# Mutations in a nanobody designed against a Kingella gp18 domain protein

The starting design is a 125-residue nanobody (VHH) directed at a Kingella protein containing a cyanophage baseplate Pam3 plug gp18 domain. All structures and binding outcomes here are computed predictions, with no experimental measurements behind them.

Target sequence: MLALTLADANDFVIEAELDGAEYALHFAWNDENSYWALGLENADGVMQFEGLRICPNVDILAGLRYLDVPQGVLFCDGEPDRMAFVDERAQMIYAGADDVFV

Starting nanobody: QVQLQESGGGLVQAGGSLRLSCAASGGTVSSYNMGWFRQAPGKEREFVAASTRLMGRTYYADSVRGRFTISRDNAKNTVYLEMNSLKPEDTAVYYCAATLSNSFLRNGGLKFDFWGQGTQVTVSS

In silico complex, binder last:
Amino acid sequence: MLALTLADANDFVIEAELDGAEYALHFAWNDENSYWALGLENADGVMQFEGLRICPNVDILAGLRYLDVPQGVLFCDGEPDRMAFVDERAQMIYAGADDVFV
Amino acid sequence: QVQLQESGGGLVQAGGSLRLSCAASGGTVSSYNMGWFRQAPGKEREFVAASTRLMGRTYYADSVRGRFTISRDNAKNTVYLEMNSLKPEDTAVYYCAATLSNSFLRNGGLKFDFWGQGTQVTVSS
Repeated sequence: MLALTLADANDFVIEAELDGAEYALHFAWNDENSYWALGLENADGVMQFEGLRICPNVDILAGLRYLDVPQGVLFCDGEPDRMAFVDERAQMIYAGADDVFV
Repeated sequence: QVQLQESGGGLVQAGGSLRLSCAASGGTVSSYNMGWFRQAPGKEREFVAASTRLMGRTYYADSVRGRFTISRDNAKNTVYLEMNSLKPEDTAVYYCAATLSNSFLRNGGLKFDFWGQGTQVTVSS
């Protein structure tokens, strides 16, 4: 499993290697409705999705694996309010396609 | 530990161009996310540009987008900042920086671990 290192900002990008492929994860805080929006960009610079609300403890990529996205499970452990990642009250976690959840 | 040395600063007239160089030693630029920052007298250091290691992306501060270009020359172990259409407000000490961190602001700058000594750029009207 891989925990993503996130930034203290309302708008940022994480470059990550997930299951041997490179992706850019776009995080944007929606201040009006108080949630994090997620976008995912493949190695060719093509956005696969954007504006997806991050909810806690769900398989974020469920129903999206027909796109060029990682085939494992991306989820948010904890409640993702604005400061939750900075305060380490929440984490974005990627479990590779062959990982076993406990 | 990577060590960074900037060069190429100087005095230039508004509208002019300048290219800064950042030579690395003790490490290779291809192993790091590389960035440029600047600090004007009495102001906080601000992000200028970044070139990412993993995806080869470039990011720019809004104030320099379209005027500045970051690039790498791996054969010379050097990172460049090409600055065009210079304005008096671009006057600052410019710092090269390196990090292994892969988190970036949308306009680029976050925790950089290794810093050069800086080179002065002065843009006269």

Numbering is sequential along each chain, not by an antibody scheme. Nanobody CDR3 runs along a target strand, with N102 and F104 pairing backbone to backbone with target E15 and V13. Alongside, S103 hydrogen-bonds to target T5, L105 rests on target A9, and R106 engages target D11 and H26. In CDR2, T52, L54 and M55 gather around target E15, while R57 forms a salt bridge with target E41.

All mutations are in the nanobody. Each mutant is compared with the parent sequence, the best design up to that point.

## 1. S103K/F104N

S103 hydrogen-bonds to the backbone of target T5, while F104 pairs with target V13 and lies against E15. With S103K/F104N, predicted association deteriorates sharply. No reliable complex emerges; either the long lysine or the missing aromatic ring could be responsible.

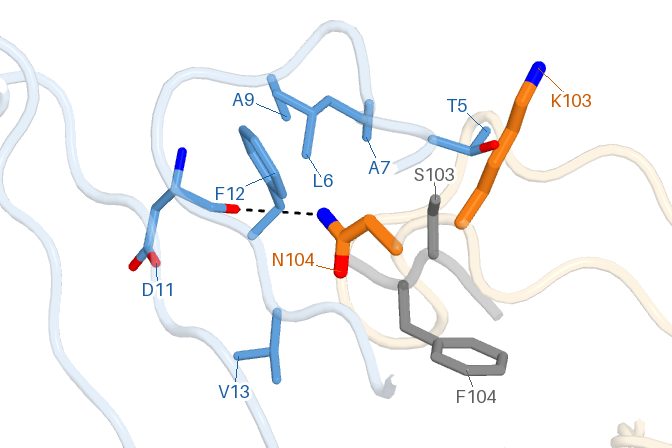
S103K/F104N near target T5, A7 and V13, with old side chains gray, new ones orange and target residues blue. The close-ups each come from a single predicted structure, whose polar contacts are dashed; a bond that most other predictions lack is treated as absent in the text.

## 2. L105F

L105 rests on target A9. The L105F mutant is predicted to bind worse than the parent sequence. Its placement is uncertain, perhaps because a rigid ring fits poorly beside this target loop.

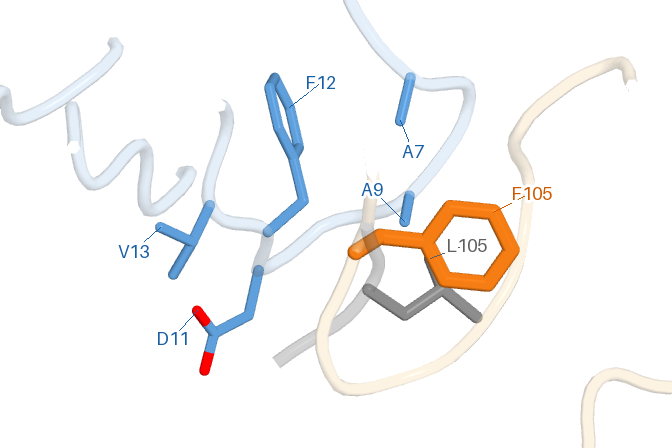
L105F beside target A7, A9, D11 and F12.

## 3. R57S/Y59P

R57 pairs with target E41, and Y59 grazes target V13 and E15. When R57S/Y59P is introduced, modelled binding holds steady. S57 hydrogen-bonds to E15, P59 makes no lasting contact, and nanobody R106 leaves target D11 and H26 for E41. This exchange may offset the lost salt bridge. The parent sequence is retained.

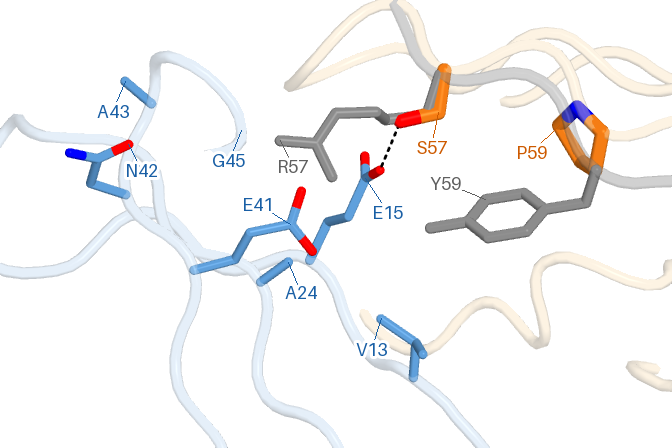
R57S/Y59P with target V13, E15 and E41.

## 4. N102D

N102 packs against target E15 and shares a backbone hydrogen bond with it. With N102D, predicted association improves, and the mutant becomes the parent sequence. D102 makes the same contacts, so they do not explain the gain, which comes despite placing an acid near a glutamate.

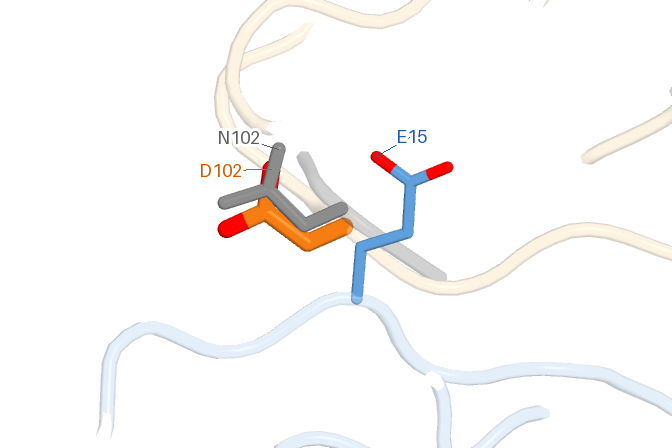
N102D next to target E15.

## 5. R57I/D102E

R57 supplies the salt bridge to target E41, and D102 pairs with target E15. The R57I/D102E mutant is predicted to be a far worse binder, with no dependable placement. Isoleucine cannot complement E41, and the longer acid may approach E15 too closely, but these effects cannot be separated.

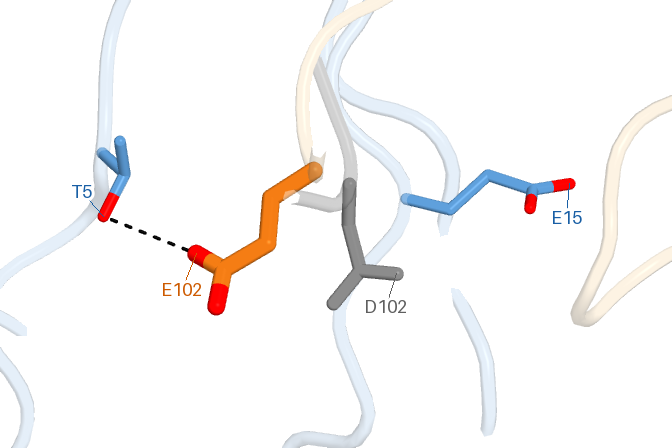
D102E with target T5 and E15.

## 6. T52S/L105P

T52 hydrogen-bonds to and packs against target E15, while L105 now only brushes the target around A9. When T52S/L105P is introduced, modelled binding improves, and both mutations are carried forward. S52 keeps the hydrogen bond, and P105 settles on A9. Nanobody Y59 gains packing and a hydrogen bond with E15, and R57 reaches the backbone of target N42, although S103 releases target T5. Serine may make room around E15 and proline may stiffen CDR3; neither is tested alone here.

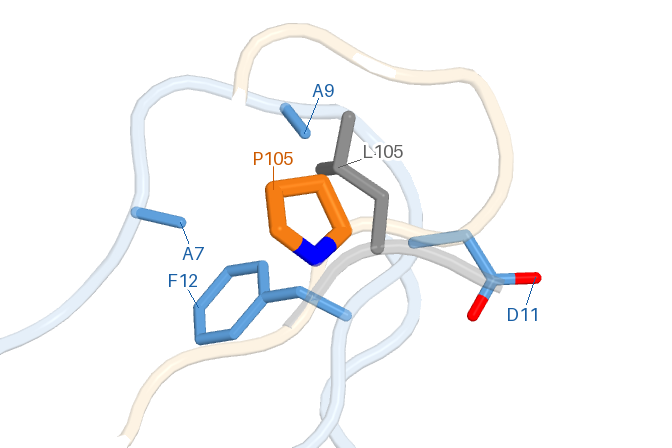
L105P beside target A7, A9, D11 and F12.

## 7. L54D/Y59K

L54 covers target E15, A16, E17 and E22, and Y59 hydrogen-bonds to E15. With L54D/Y59K, predicted association falls steeply, leaving no well-defined complex. An aspartate among three glutamates probably meets repulsion, and losing the tyrosine may add to the cost.

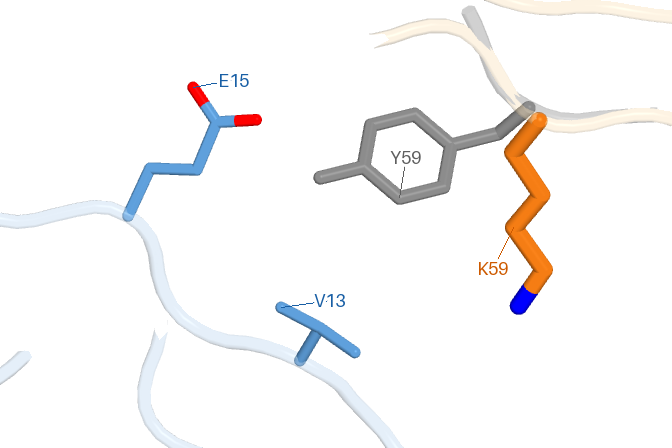
Y59K near target V13 and E15, with the mutant laid onto the parent's pose.

## 8. S52R/L54Y

S52 hydrogen-bonds to target E15, and L54 lies across E15–E17 and E22. The S52R/L54Y mutant is expected to bind far worse than the parent sequence. R52 forms a salt bridge with E15 and Y54 keeps leucine's partners, but nanobody M55 shifts its backbone hydrogen bond from E15 to E22 and leaves target A24. The added bulk seems to displace CDR2, outweighing the new charge pair.

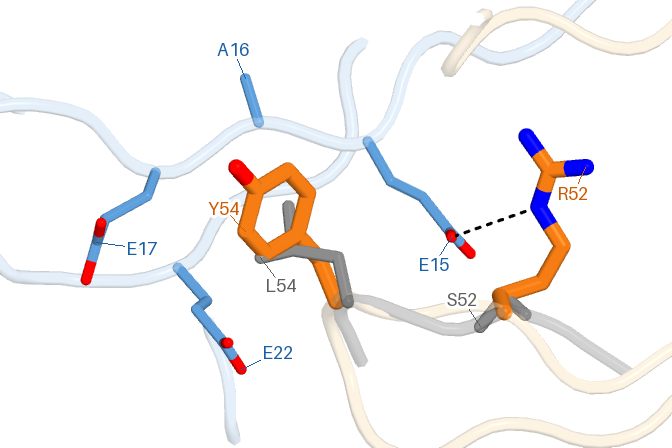
S52R/L54Y against target E15, A16, E17 and E22.

## 9. S103T

S103 lies loosely near target T5, A7, V13 and I14. When S103T is introduced, modelled binding is about unchanged, and the mutation is not kept. T103 hydrogen-bonds to the T5 backbone and packs against target A7, F12 and I14, while nanobody P105 lifts off target A9. Gains and losses may cancel.

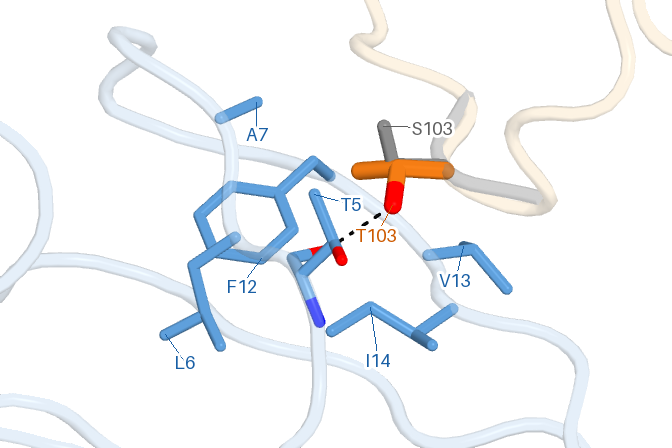
S103T among target T5, A7, F12 and I14.

## 10. Y59N/S103D

Y59 packs against and hydrogen-bonds to target E15, while S103 skims target A7 and I14. With Y59N/S103D, predicted association deteriorates greatly, and the binding position is unresolved. Asparagine may be too short to replace tyrosine, and aspartate may suit these nonpolar neighbors poorly.

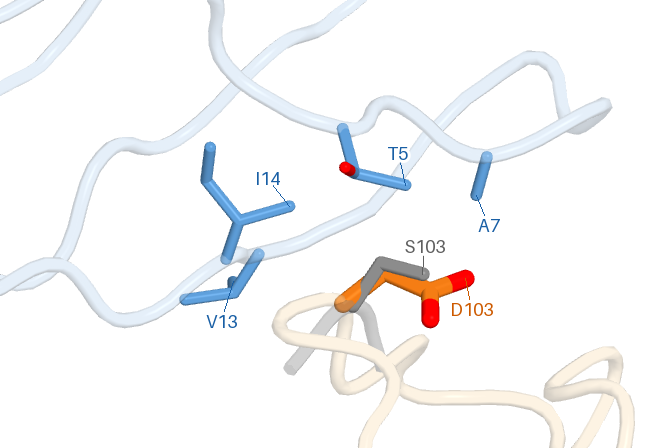
S103D near target T5, A7, V13 and I14.

## 11. R57D

R57 binds target E41 and the backbone of N42. The R57D mutant is predicted to be a far worse binder. D57 sits close to both target E15 and E41, while nanobody L54 and M55 lose their packing on target E22, and Y59 its packing on E15. Like-charge repulsion is the probable cause, since uncharged serine is tolerated here in mutant 3, albeit in another background.

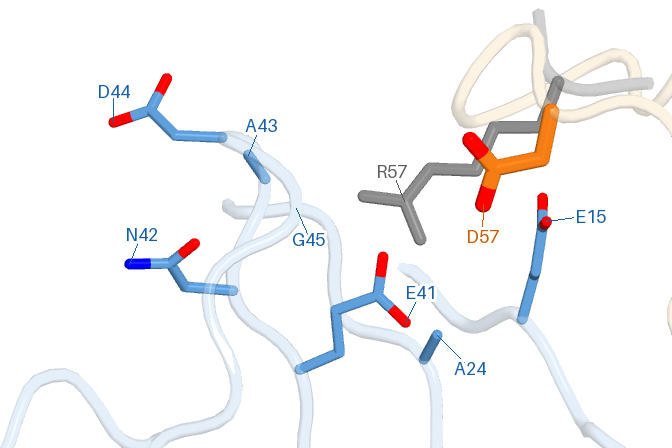
R57D near target E15, E41 and N42.

## 12. D102N/P105L

D102 pairs with target E15, and P105 rests on target A9. When D102N/P105L restores both starting residues, modelled binding declines. N102 keeps its contacts and L105 lies against target A7 and F12, but nanobody R106 loses its backbone hydrogen bond and packing with target D11. Mutant 4 suggests that giving up D102 accounts for at least some of the decline.

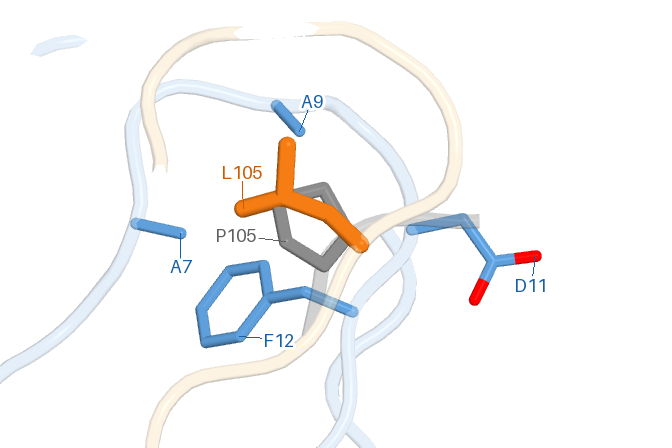
P105L beside target A7, A9, D11 and F12.

## 13. S103T/F104R

S103 sits lightly near target I14, while F104 pairs with target V13 and covers E15. With S103T/F104R, predicted association drops sharply. T103 behaves as in mutant 9, and R104 keeps the backbone bond but no longer packs against E15; several CDR2 contacts also disappear. Because S103T alone is neutral, F104R is the likely cause, suggesting that a ring serves better here than an opposite charge.

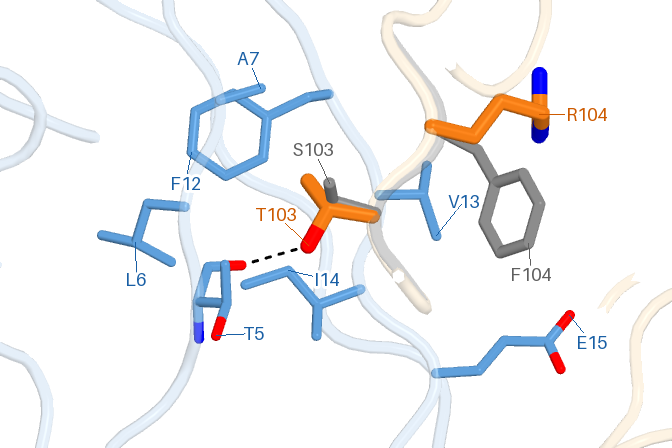
S103T/F104R with target T5, F12, V13, I14 and E15.

## 14. D102N/P105V

D102 and P105 contact target E15 and A9, respectively. The D102N/P105V mutant is expected to bind worse than the parent sequence. Both contacts survive and nanobody S103 regains target T5, yet R106 again loses its backbone bond and packing with target D11. Proline may hold its neighbor in register, although D102N is shared with mutant 12 and confounds that reading.

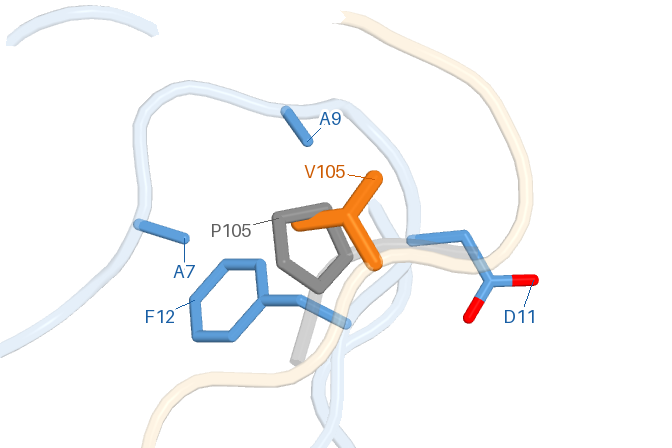
P105V beside target A7, A9, D11 and F12.

## 15. L54Y/D102P

L54 spans target E15–E17 and E22, and D102 bonds to the E15 backbone. When L54Y/D102P is introduced, modelled binding declines steeply, with no convincing arrangement of the chains. Proline lacks an amide hydrogen and may disrupt strand pairing, while tyrosine may crowd CDR2.

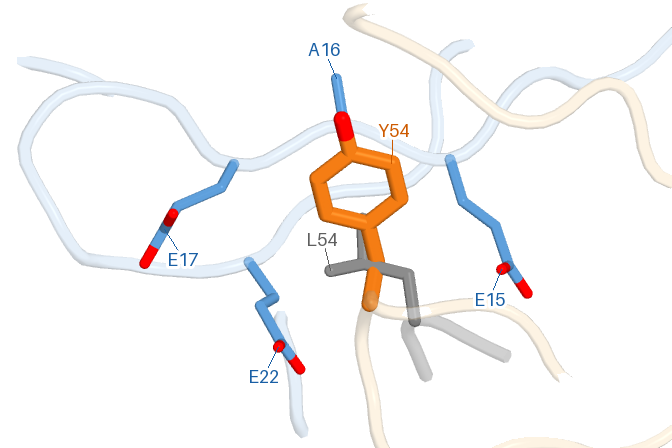
L54Y near target E15, A16, E17 and E22.

## 16. S52I/L54A

S52 offers a hydroxyl to target E15, and L54 covers the adjoining surface. With S52I/L54A, predicted association deteriorates severely, and the complex is poorly defined. Isoleucine cannot make that side-chain hydrogen bond and alanine offers little packing, so either could contribute.

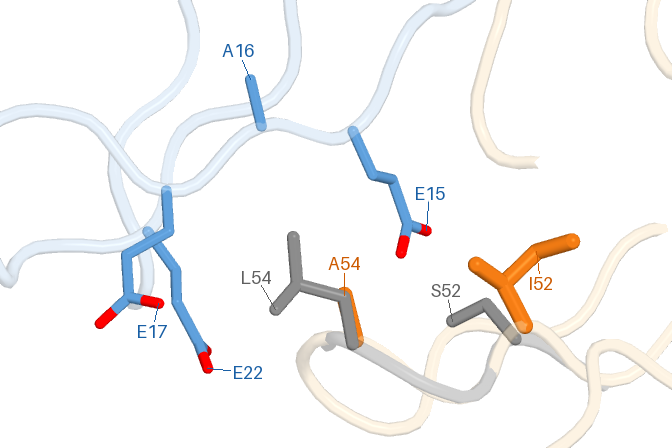
S52I/L54A near target E15, A16, E17 and E22, with the mutant laid onto the parent's pose.

## 17. D102R/R106K

D102 pairs with target E15, while R106 holds target D11 through a backbone bond, packing and a salt bridge. The D102R/R106K mutant is predicted to be a far worse binder and has no reliable placement. Changing both ends of the paired CDR3 segment may unseat it, even though positive charge looks suited to this acidic surface.

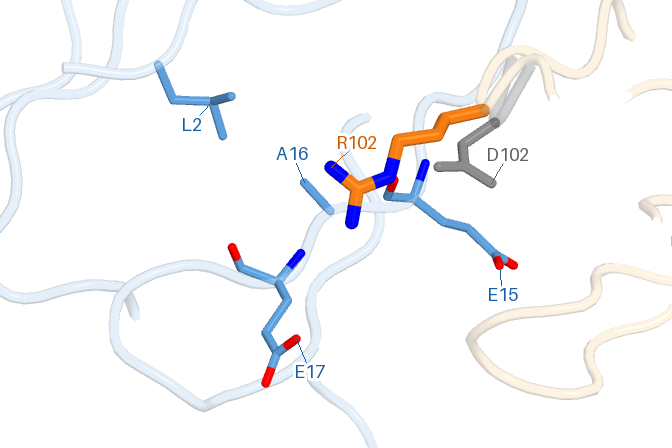
D102R near target L2, E15, A16 and E17.

## 18. R57K/S101D

R57 contacts target E41 and N42, whereas S101 has no persistent partner on the target. When R57K/S101D is introduced, modelled binding improves, and this mutant becomes the parent sequence. K57 keeps the E41 salt bridge and exchanges the N42 bond for packing on target A24. D101 also stays clear of the target. Lysine may fit more snugly, but an indirect effect of D101 cannot be excluded.

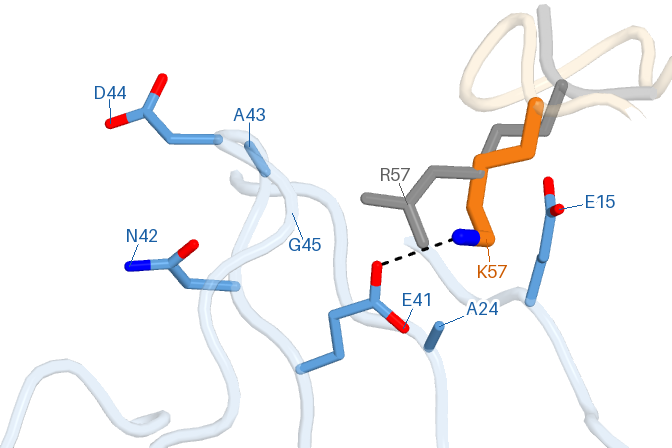
R57K with target A24, E41 and N42.

## 19. D102Q/R106K

D102 bonds to the backbone of target E15, and R106 grips target D11. With D102Q/R106K, predicted association deteriorates greatly. K106 preserves the D11 contacts and adds target V13 and H26, but Q102 loses the backbone bond, and nanobody K57 leaves target A24. The broken pairing points toward D102Q, though neither mutation is isolated.

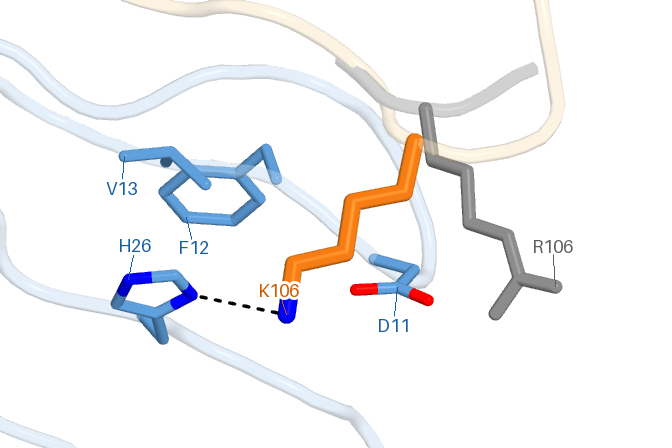
R106K with target D11, V13 and H26.

## The final design and what the target favors

The best design is mutant 18, carrying T52S/R57K/S101D/N102D/L105P. It is predicted to bind far better than the starting nanobody, with a confidently modelled interface.

Final nanobody: QVQLQESGGGLVQAGGSLRLSCAASGGTVSSYNMGWFRQAPGKEREFVAASSRLMGKTYYADSVRGRFTISRDNAKNTVYLEMNSLKPEDTAVYYCAATLDDSFPRNGGLKFDFWGQGTQVTVSS

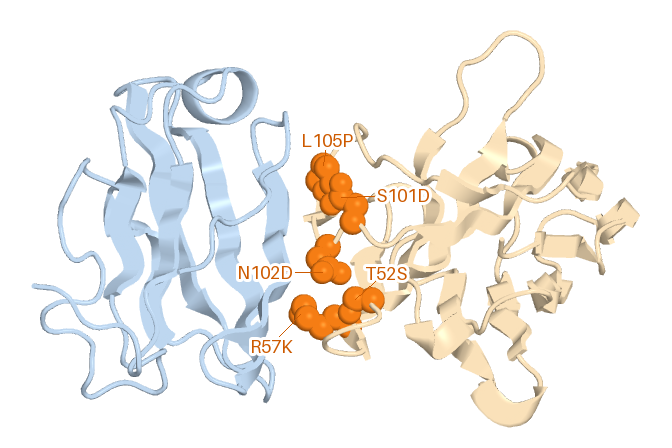
The final complex, with the target pale blue, the nanobody pale orange and the mutated side chains as orange spheres.

The predictions favor a CDR3 that pairs its backbone with the target strand, joining nanobody positions 102, 104 and 106 to target E15, V13 and D11. Aspartate does best at 102, for reasons the contacts leave open. The favored design has phenylalanine at 104 to cover E15, compact proline at 105 against target A9, and arginine at 106 to complement D11. Serine and threonine serve equally at 103.

In CDR2, the favored arrangement surrounds target E15 with a small hydroxyl residue at 52, leucine at 54, methionine at 55 (never varied) and tyrosine at 59. A basic residue at 57 complements target E41, although it and Y59 can be replaced together when the contacts rearrange.

The predictions argue most directly against an acid at 57, phenylalanine at 105 and arginine at 104. Paired mutations also caution against bulk at 52, replacing L54, charge at 103, and longer residues or proline at 102. Although the site is acidic, added positive charge is not enough: the favored designs preserve backbone pairing and close packing around target E15.